Mutations in a minibinder against FA72A

The starting design was a helical minibinder of 64 residues, modelled with its second, third and fourth helices against a patch of strands and loops on the FA72A protein from Amniota. All structures and outcomes were computed rather than measured, with each effect reflecting how a predictive model rated the interface.

Target sequence: MSASSCTFEDRCVAVLCCRFCQQVLSSRGMKAVLLADTDIDLYSTDIPPSGTVDFIGSCYFTEICKCKLKNIACLKCGNIVGYHVISPCKPCLLSCNNGHFWMFHSQAVFGINRLDPSGVNVLLWGNLPDLEESTDEDMSCISEEEYIR

Starting binder sequence: PDYVARMRAAKGDRQRQRRVVRDLNRALFEEGMLDFDLHHEINQAFMRAVGLTPRELVELAKPQ

Predicted starting complex, target first:
């Protein structure tokens, strides 16, 4: 019973957008909650949201769990939209979690569920290809000079 | 403190410009004022008053 709450394969994949300027920030979002305070809603993603966000400000620690964080801002509007977990604290690392270290505040970012290739079913995390296999559908000309992963 | 006046006084001095922007970000975020609408309004008003783009604001606020 409790072990089934740690699976993320059936979670919807969302496109994450800035609430203030509608800039697409990530195509691989997952609705999440803060591990230190599960009443706080977030979105998370597994890869850096390149080209659309950048770090802003200095590293800081959370008061609750002492995770080391650095904020990220939308490059289109300049607003802080979330944070990157630089170094998770041991309790958070040992907890049941999705392993994502890029977080977005639900007050600054909204998600739109993606559809699968058929256009009729919601895309699920269990249906995503491995990260190294995004070659054809999402980006047409990705190489060392154009795309590096 | 008047961040617009400080920024205008720092014209041509990138190090002072960075300090102003970092102080503003710290004041808005690190002092527990996590009102995202207010943060947005203040940032937009600041950028408009001193003539910064969002990318320039973020670049000035990057960690050293």
């Amino acid at each position: 019973m409790s072990a089934s709450s740690c699976t993320f394969e059936d979670r919807c994949v969302a496109v994450l957008c800035c609430r203030f300027c509608q800039q697409v920030l990530s195509s691989r979002g997952m609705k999440a909650v803060l591990l230190a305070d599960t009443d706080i809603d977030l979105y998370s993603t597994d890869i850096p949201p390149s080209g659309t966000v950048d770090f802003i400000g200095s590293c800081y620690f959370t008061e609750i769990c002492k995770c080391k964080l650095k904020n990220i801002a939308c490059l289109k509007c300049g607003n802080i939209v979330g944070y990157h977990v630089i170094s998770p604290c041991k309790p958070c690392l040992l907890s049941c979690n999705n392993g994502h270290f890029w977080m977005f505040h639900s007050q600054a970012v909204f998600g739109i569920n993606r559809l699968d290739p058929s256009g009729v079913n919601v895309l699920l995390w269990g249906n995503l290809p491995d990260l190294e296999e995004s070659t054809d559908e999402d980006m047409s000309c990705i190489s060392e000079e154009e795309y590096i992963r | 403190p008047d961040y617009v006046a400080r920024m205008r006084a720092a014209k041509g001095d990138r190090q002072r410009q960075r300090r102003v922007v970092r102080d503003l970000n710290r004041a808005l975020f690190e002092e527990g004022m996590l009102d995202f609408d207010l943060h947005h309004e203040i940032n937009q008003a600041f950028m408009r008053a001193v003539g910064l783009t969002p990318r320039e604001l973020v670049e000035l606020a990057k960690p050293q």

From helix 2 of the binder, Asn25 rested against target Ile56, and Phe29 against target Asn71 and Ile80. Helix 3 set Phe36 against target His105, Gln107 and Ala108, His39 against target Ile80, and His40 against target Phe20, while its Gln44 hydrogen-bonded to the backbone of target Cys77. Helix 4 covered the target's Leu75 to Cys77 stretch with Pro54, Arg55 and Val58, and brought Ala61 up to target Ile56 and Gly57. In the binder's tail, Lys62 formed a salt bridge with target Asp54, and Pro63 met target Gly57 and Lys70.

Each trial mutated the best binder so far, called the parent sequence, and was compared with it.

Trial 1. Glutamate in place of His39, with glutamine in place of Ala61, underperformed badly in silico. His39 had leaned on target Ile80, and Ala61 had sat against target Ile56 with a main-chain hydrogen bond to target Gly57. The variant could not be placed reliably. A charge beside a hydrophobic residue or a long side chain in a close fit might have been responsible.

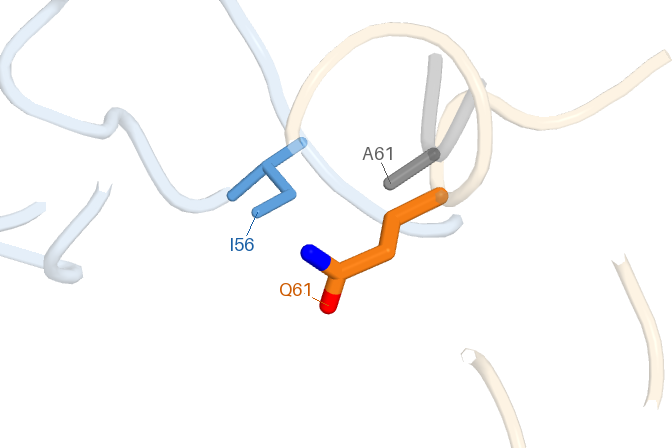
Glutamine in place of Ala61 near target Ile56, with the old side chain gray, the new one orange and the target blue. Here and below, any dashes link polar atoms that lie close in one sampled model; the description keeps to bonds found in a majority of the models.

Trial 2. Leucine in place of Asp37 and phenylalanine in place of Ala61 were predicted to be very harmful. Asp37 had only grazed target Phe20, whereas Ala61 lay where the two backbones met. Crowding by the aromatic ring was therefore a reasonable suspicion, but there was no dependable model of the complex to check it against.

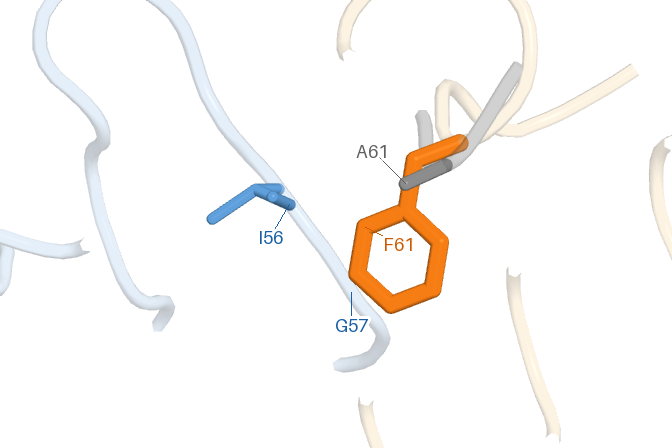
Phenylalanine in place of Ala61, overlaid on the parent's pose beside target Ile56 and Gly57.

Trial 3. A variant with aspartate in place of Phe29, leucine in place of Ala61 and glutamine in place of Pro63 underperformed in silico. Asp29 gave up the ring's contacts with target Asn71 and Ile80, and Gln63 only brushed target Gly57, Ser58 and Lys70. Leu61 kept alanine's packing and backbone hydrogen bond, so the losses at the other two positions seemed the likelier cause.

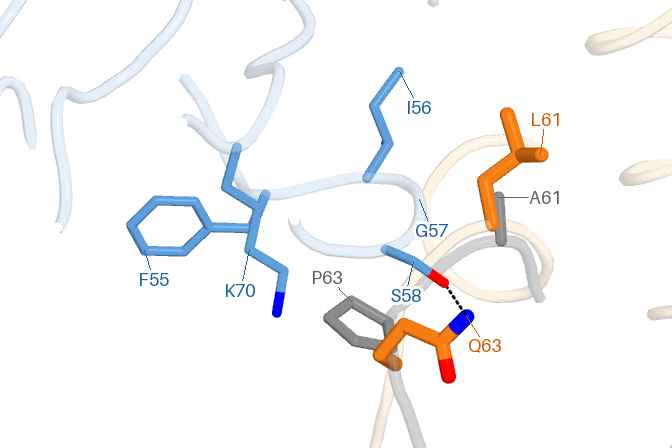
Glutamine in place of Pro63 and leucine in place of Ala61, with target Phe55 to Ser58 and Lys70.

Trial 4. Tryptophan in place of Phe29, glutamine in place of Phe36 and threonine in place of Ala61 were predicted to be harmless together, and the parent sequence stayed. Trp29 added target Tyr60 to the old contacts, and Thr61 hydrogen-bonded to the backbone of target Gly57. However, Gln36 merely skimmed the patch that phenylalanine had covered, and binder Lys62 stopped packing against target Asp54. Gains and losses may have cancelled.

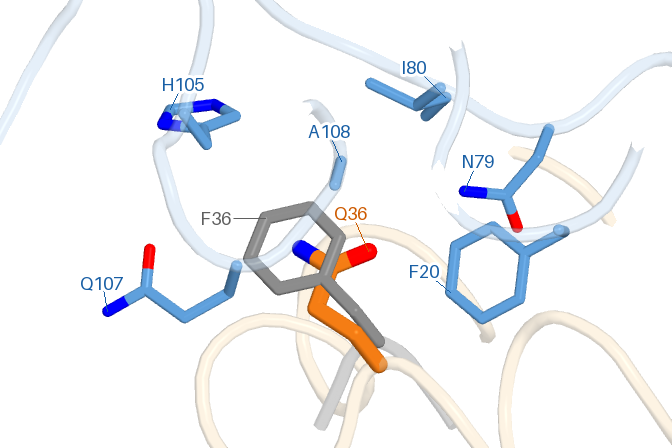
Glutamine in place of Phe36, among target Phe20, Asn79, Ile80, His105, Gln107 and Ala108.

Trial 5. With tryptophan in place of both Phe36 and Pro54, the binder underperformed severely in silico. Phe36 had covered target His105, Gln107 and Ala108, and Pro54 had fitted against target Lys76 and Cys77. No trustworthy arrangement emerged for the variant, perhaps because one or both sites lacked room for an indole ring.

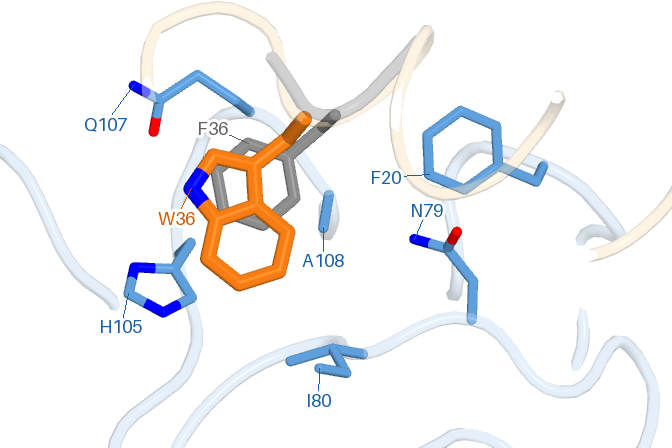
Tryptophan in place of Phe36, superimposed on the parent's pose near target His105, Gln107 and Ala108.

Trial 6. Valine in place of Phe29, leucine in place of Phe36 and glutamine in place of His40 were predicted to be strongly harmful. The original rings had lain against target Ile80, His105 and Phe20, respectively, and without them the binder's position became uncertain. Smaller or more flexible side chains probably could not replace so much flat contact surface at once.

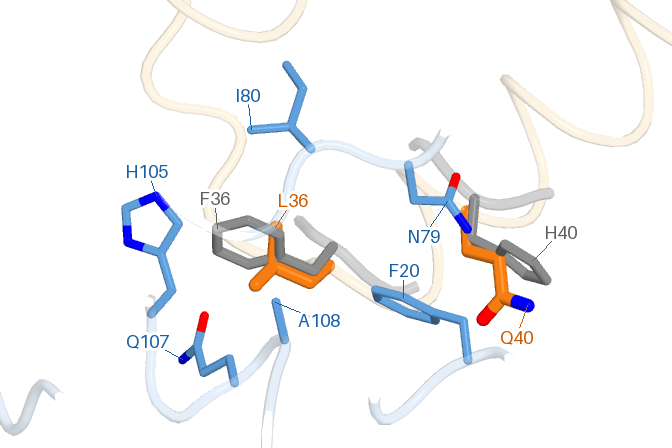
Leucine in place of Phe36 and glutamine in place of His40, near target Phe20, Ile80, His105 and Gln107.

Trial 7. Isoleucine in place of Val21, paired with glutamate in place of Asp35, underperformed by a wide margin in silico. Neither Val21 in helix 2 nor Asp35 in the following loop had touched the target consistently, yet the variant had no convincing placement. The contacts did not explain this response to such conservative mutations.

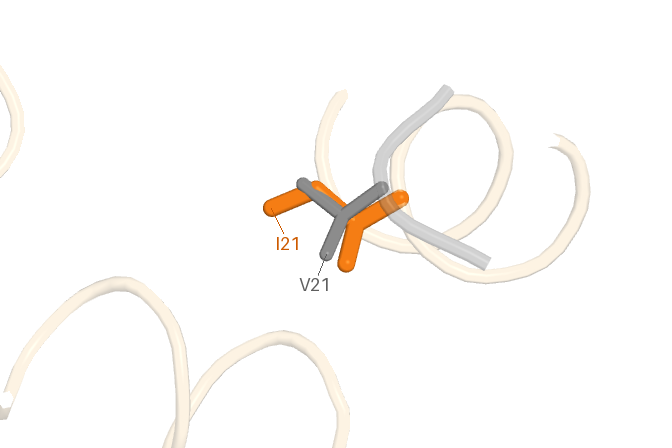
Isoleucine in place of Val21, with no target residue near enough to draw.

Trial 8. Tyrosine in place of Pro54, valine in place of Arg55 and tryptophan in place of Val58 were predicted to be highly harmful. These helix 4 positions had cradled target Leu75, Lys76 and Cys77, and the new complex could not be modelled with confidence. Two large rings may have held the helix away from that loop, although losing arginine's reach could also have mattered.

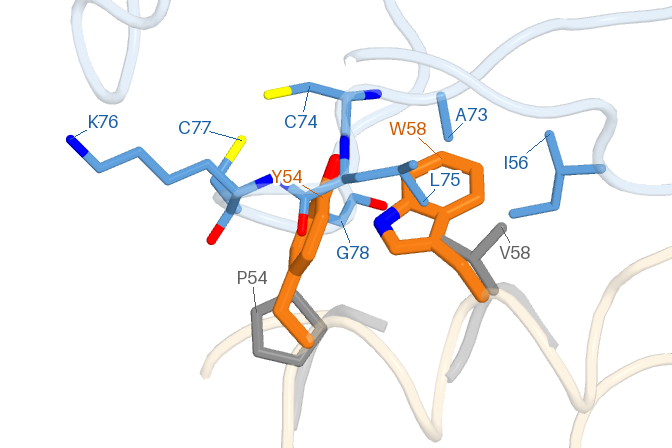
Tryptophan in place of Val58 and tyrosine in place of Pro54, laid onto the parent's pose by target Ile56 and Ala73 to Gly78.

Trial 9. The combination of tyrosine in place of Phe36 and phenylalanine in place of His40 underperformed in silico. Tyr36 kept target His105 and Gln107 but lost Ala108, while Phe40 reached target Cys77 and Asn79 as well as Phe20. Touching more residues was not enough. The added hydroxyl may have fitted poorly, or histidine's polar ring may have better suited the neighborhood of target Asn79.

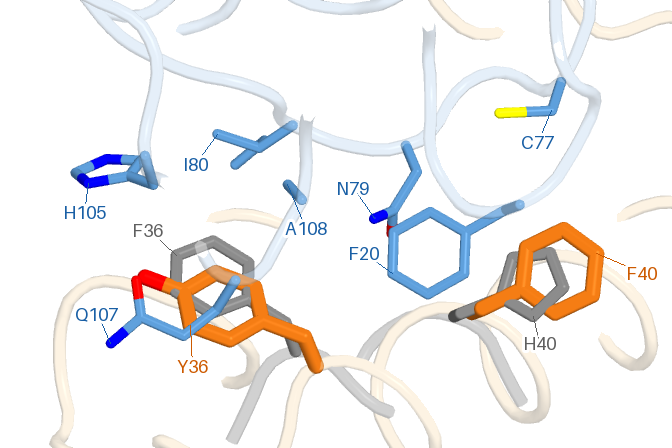
Tyrosine in place of Phe36 and phenylalanine in place of His40, with target Phe20, Cys77, Asn79, His105, Gln107 and Ala108.

Trial 10. Glutamate in place of both Asp37 and Ala61 was predicted to be very harmful. The first mutation only lengthened an acid at the fringe of target Phe20, while the second introduced a charge where a methyl group had met target Ile56. Stripping water from a carboxylate there would be costly, though the lack of a reliable pose left this an inference.

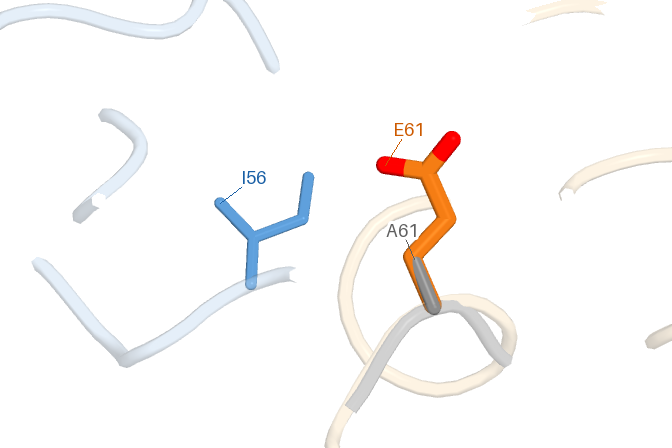
Glutamate in place of Ala61, beside target Ile56.

Trial 11. Given methionine in place of Arg55 and threonine in place of Val58, the design greatly underperformed in silico. Both original residues had pressed against target Leu75, and the variant found no well-defined position. Threonine is about the size of valine but swaps a methyl for a hydroxyl, which may have spoiled a hydrophobic contact. The loss of arginine could equally have contributed.

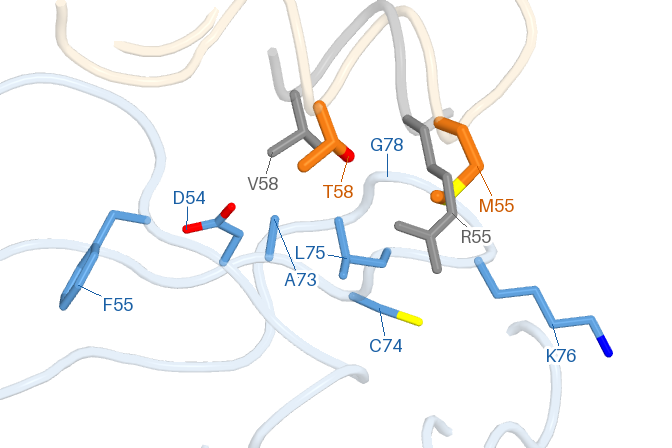
Threonine in place of Val58 and methionine in place of Arg55, around target Asp54, Ala73 and Leu75.

Trial 12. Threonine in place of Asn43 and glutamate in place of Val58 were predicted to be severely harmful. Asn43 had made only glancing contact with target Gly78, while Val58 had rested on target Leu75. The new contacts could not be established, but a carboxylate would be a poor partner for leucine, and branched threonine might also have strained helix 3.

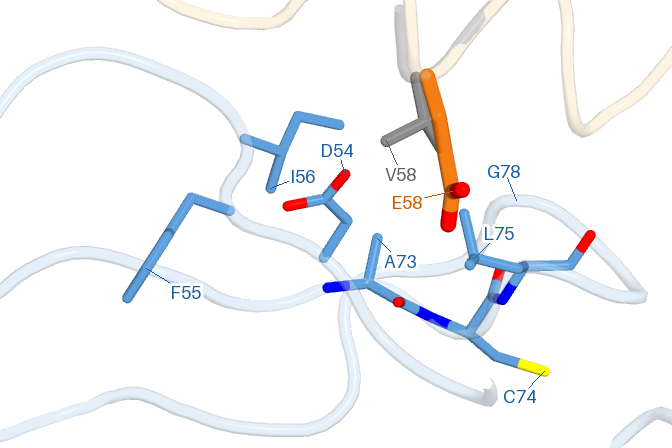
Glutamate in place of Val58, overlaid on the parent's pose near target Asp54, Ile56 and Leu75.

Trial 13. Tyrosine in place of both Leu34 and His39, plus alanine in place of Pro63, performed on a par with the parent sequence in silico and was not kept. Tyr34 reached target His105, which leucine had not, and Tyr39 added target Asn79 to the Ile80 contact. Ala63 stayed on target Gly57 but traded target Lys70 for Ser58. Either the added contacts were worth little, or removing proline offset them.

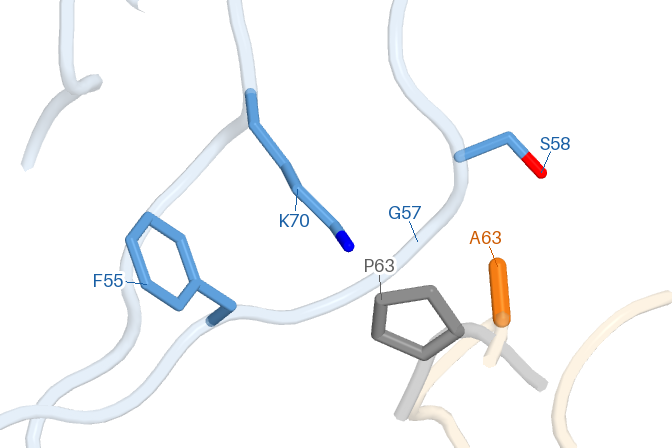
Alanine in place of Pro63, with target Phe55, Gly57, Ser58 and Lys70.

Trial 14. Tyrosine in place of both Leu28 and Leu34 outperformed the parent sequence in silico, and both mutations were carried forward. Neither position had a persistent target contact before or after. Elsewhere, binder Asn43 gained a hydrogen bond to target Asn79, binder Leu57 and Val58 settled against target Gly78, and binder Gln44 lost its bond to target Cys77. The tyrosines may have acted indirectly, by adjusting how the helices sat.

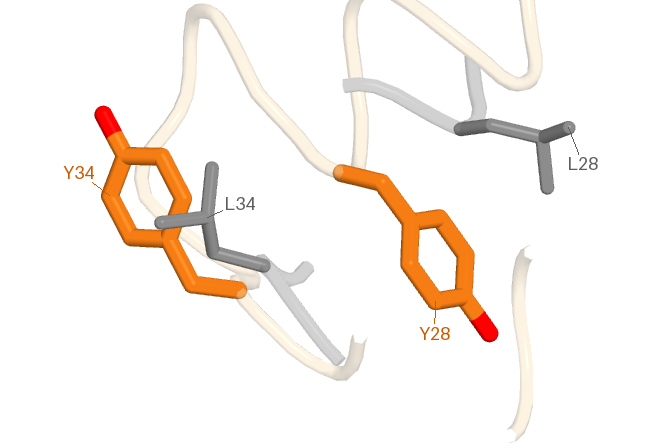
Tyrosine in place of Leu34 and Leu28, with no target residue within drawing range.

Trial 15. Glutamate in place of Ala9 together with isoleucine in place of Val58 was predicted to be harmful. Position 9, in helix 1, engaged the target in neither form. Ile58 retained target Leu75 and Gly78 and added Ala73, so the contacts offered no clear explanation. The extra bulk might have nudged helix 4, or Glu9 might have affected the binder's own fold.

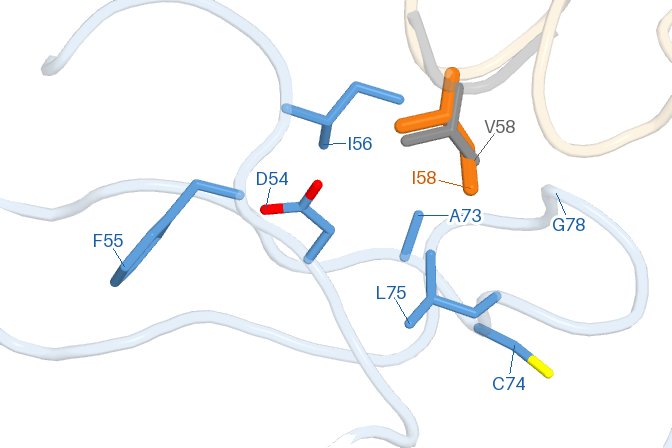
Isoleucine in place of Val58, near target Ala73, Leu75 and Gly78.

Trial 16. With methionine in place of Gln17 and glutamate in place of Arg55, the variant underperformed heavily in silico. Position 17 remained off the interface, while Glu55 lost arginine's contact with target Leu75. A close approach between two acids, binder Glu59 and target Asp54, also disappeared, but evidently did not compensate. The lost packing and reversed charge at position 55 were the more plausible cause.

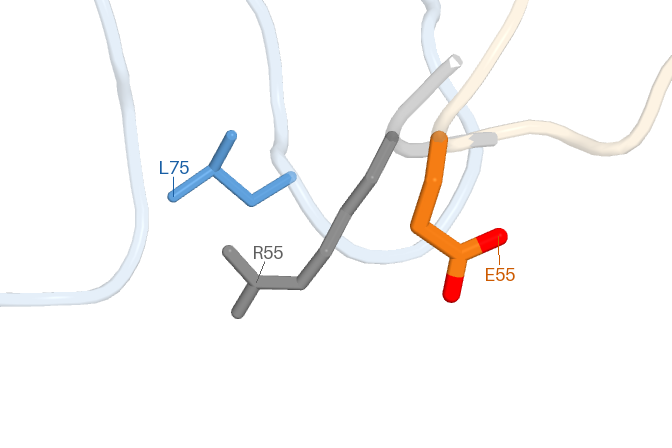
Glutamate in place of Arg55, shown with target Leu75.

Trial 17. Glutamate in place of Ala27, tyrosine in place of His39 and methionine in place of Phe46 were predicted to be helpful, and all three entered the parent sequence. Only position 39 contacted the target steadily. Where histidine had simply leaned on target Ile80, tyrosine also met target Asn79 and hydrogen-bonded to the Ile80 backbone. Binder Asn43 and Gln44 gained bonds to the backbones of target Gly78 and Cys77, respectively, and binder Val58 shifted from target Gly78 to Ile56. These hydrogen bonds plausibly helped, but Tyr39 could not take sole credit, having appeared in trial 13 without its bond or a net gain.

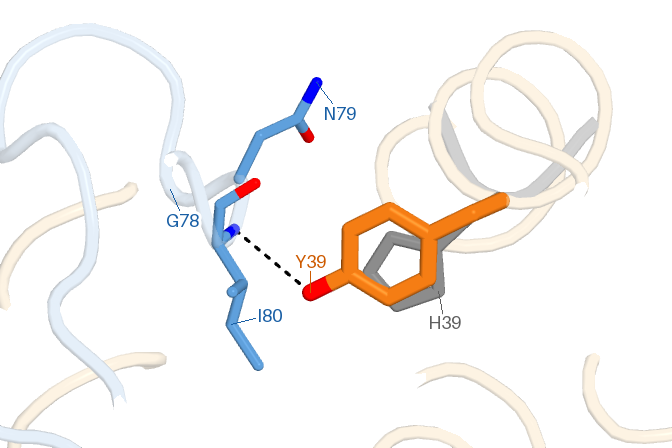
Tyrosine in place of His39, alongside target Gly78, Asn79 and Ile80.

Trial 18. Methionine in place of Gln17, this time with serine in place of Ala61, outperformed in silico and gave the new parent sequence. Position 17 again stayed clear of the target. Ser61 kept the contact with target Ile56, and a side-chain hydrogen bond to the backbone of target Gly57 replaced alanine's main-chain one. Binder Val58 moved from target Ile56 to Asp54, and binder Pro63 left target Gly57. A small hydroxyl seemed to suit this exposed backbone, much as in trial 4, though a contribution from Met17 remained possible.

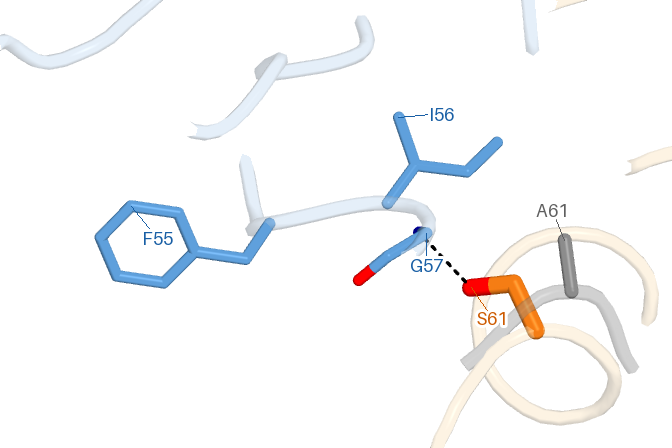
Serine in place of Ala61, next to target Phe55, Ile56 and Gly57.

Trial 19. Serine in place of Met47 and phenylalanine in place of Leu57 were predicted to be strongly harmful. Ser47 lost a faint contact with target Cys77, and Phe57 only grazed target Gly78, where leucine had nestled. Binder Val58 swung from target Asp54 to Gly78, binder Lys62 leaned onto target Asp54, and binder Ser61 reverted to a main-chain bond with target Gly57. The rigid ring, or the space left by methionine, may have reseated helix 4.

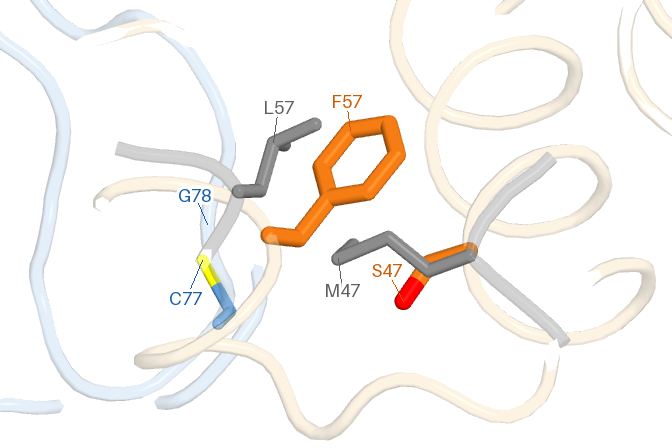
Phenylalanine in place of Leu57 and serine in place of Met47, with target Cys77 and Gly78.

The best design overall came from trial 18. It carried Met17, Glu27, Tyr28, Tyr34, Tyr39, Met46 and Ser61, far outperformed the starting design in silico, and had a confidently predicted interface.

Final binder sequence: PDYVARMRAAKGDRQRMRRVVRDLNREYFEEGMYDFDLYHEINQAMMRAVGLTPRELVELSKPQ

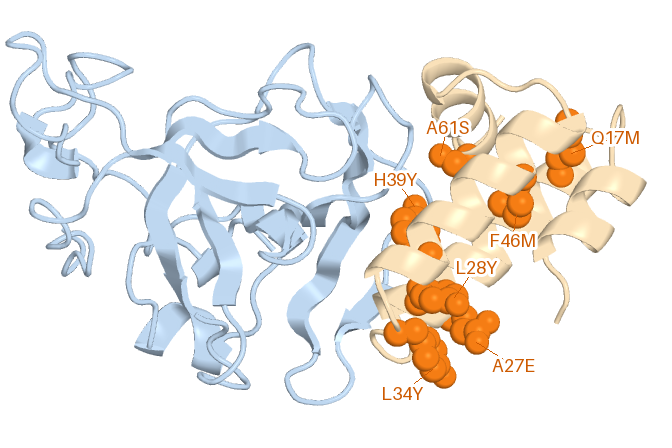
The whole final complex, with the target pale blue, the binder pale orange and side chains that differ from the start as orange spheres.

For this target, the predictions favored a binder that combined close packing with hydrogen bonds along the target's Leu75 to Ile80 loop. In the best design, binder Tyr39, Asn43 and Gln44 bonded to that loop's backbone, and binder His40, Asn43 and Gln44 bonded to target Asn79. Beside this polar network, aromatic rings at binder positions 29 and 36 covered target Ile80, His105, Gln107 and Ala108, although glutamine at 36 was tolerated in one combination.

On helix 4, the favored set was compact Pro54, long Arg55 and hydrophobic Val58 around target Leu75 to Cys77, Leu57 against target Gly78, and a small residue such as Ser61 against target Ile56 and Gly57. Just beyond it, binder Lys62 supplied a positive partner for target Asp54. The predictions argued against acids at binder positions 39, 55, 58 and 61, large rings at 54, 57, 58 and 61, and removing several interface rings together. Those warnings came from combined mutations, and even conservative changes away from the interface could be harmful. The most consistent pattern was to leave Arg55 and Val58 alone and keep position 61 small.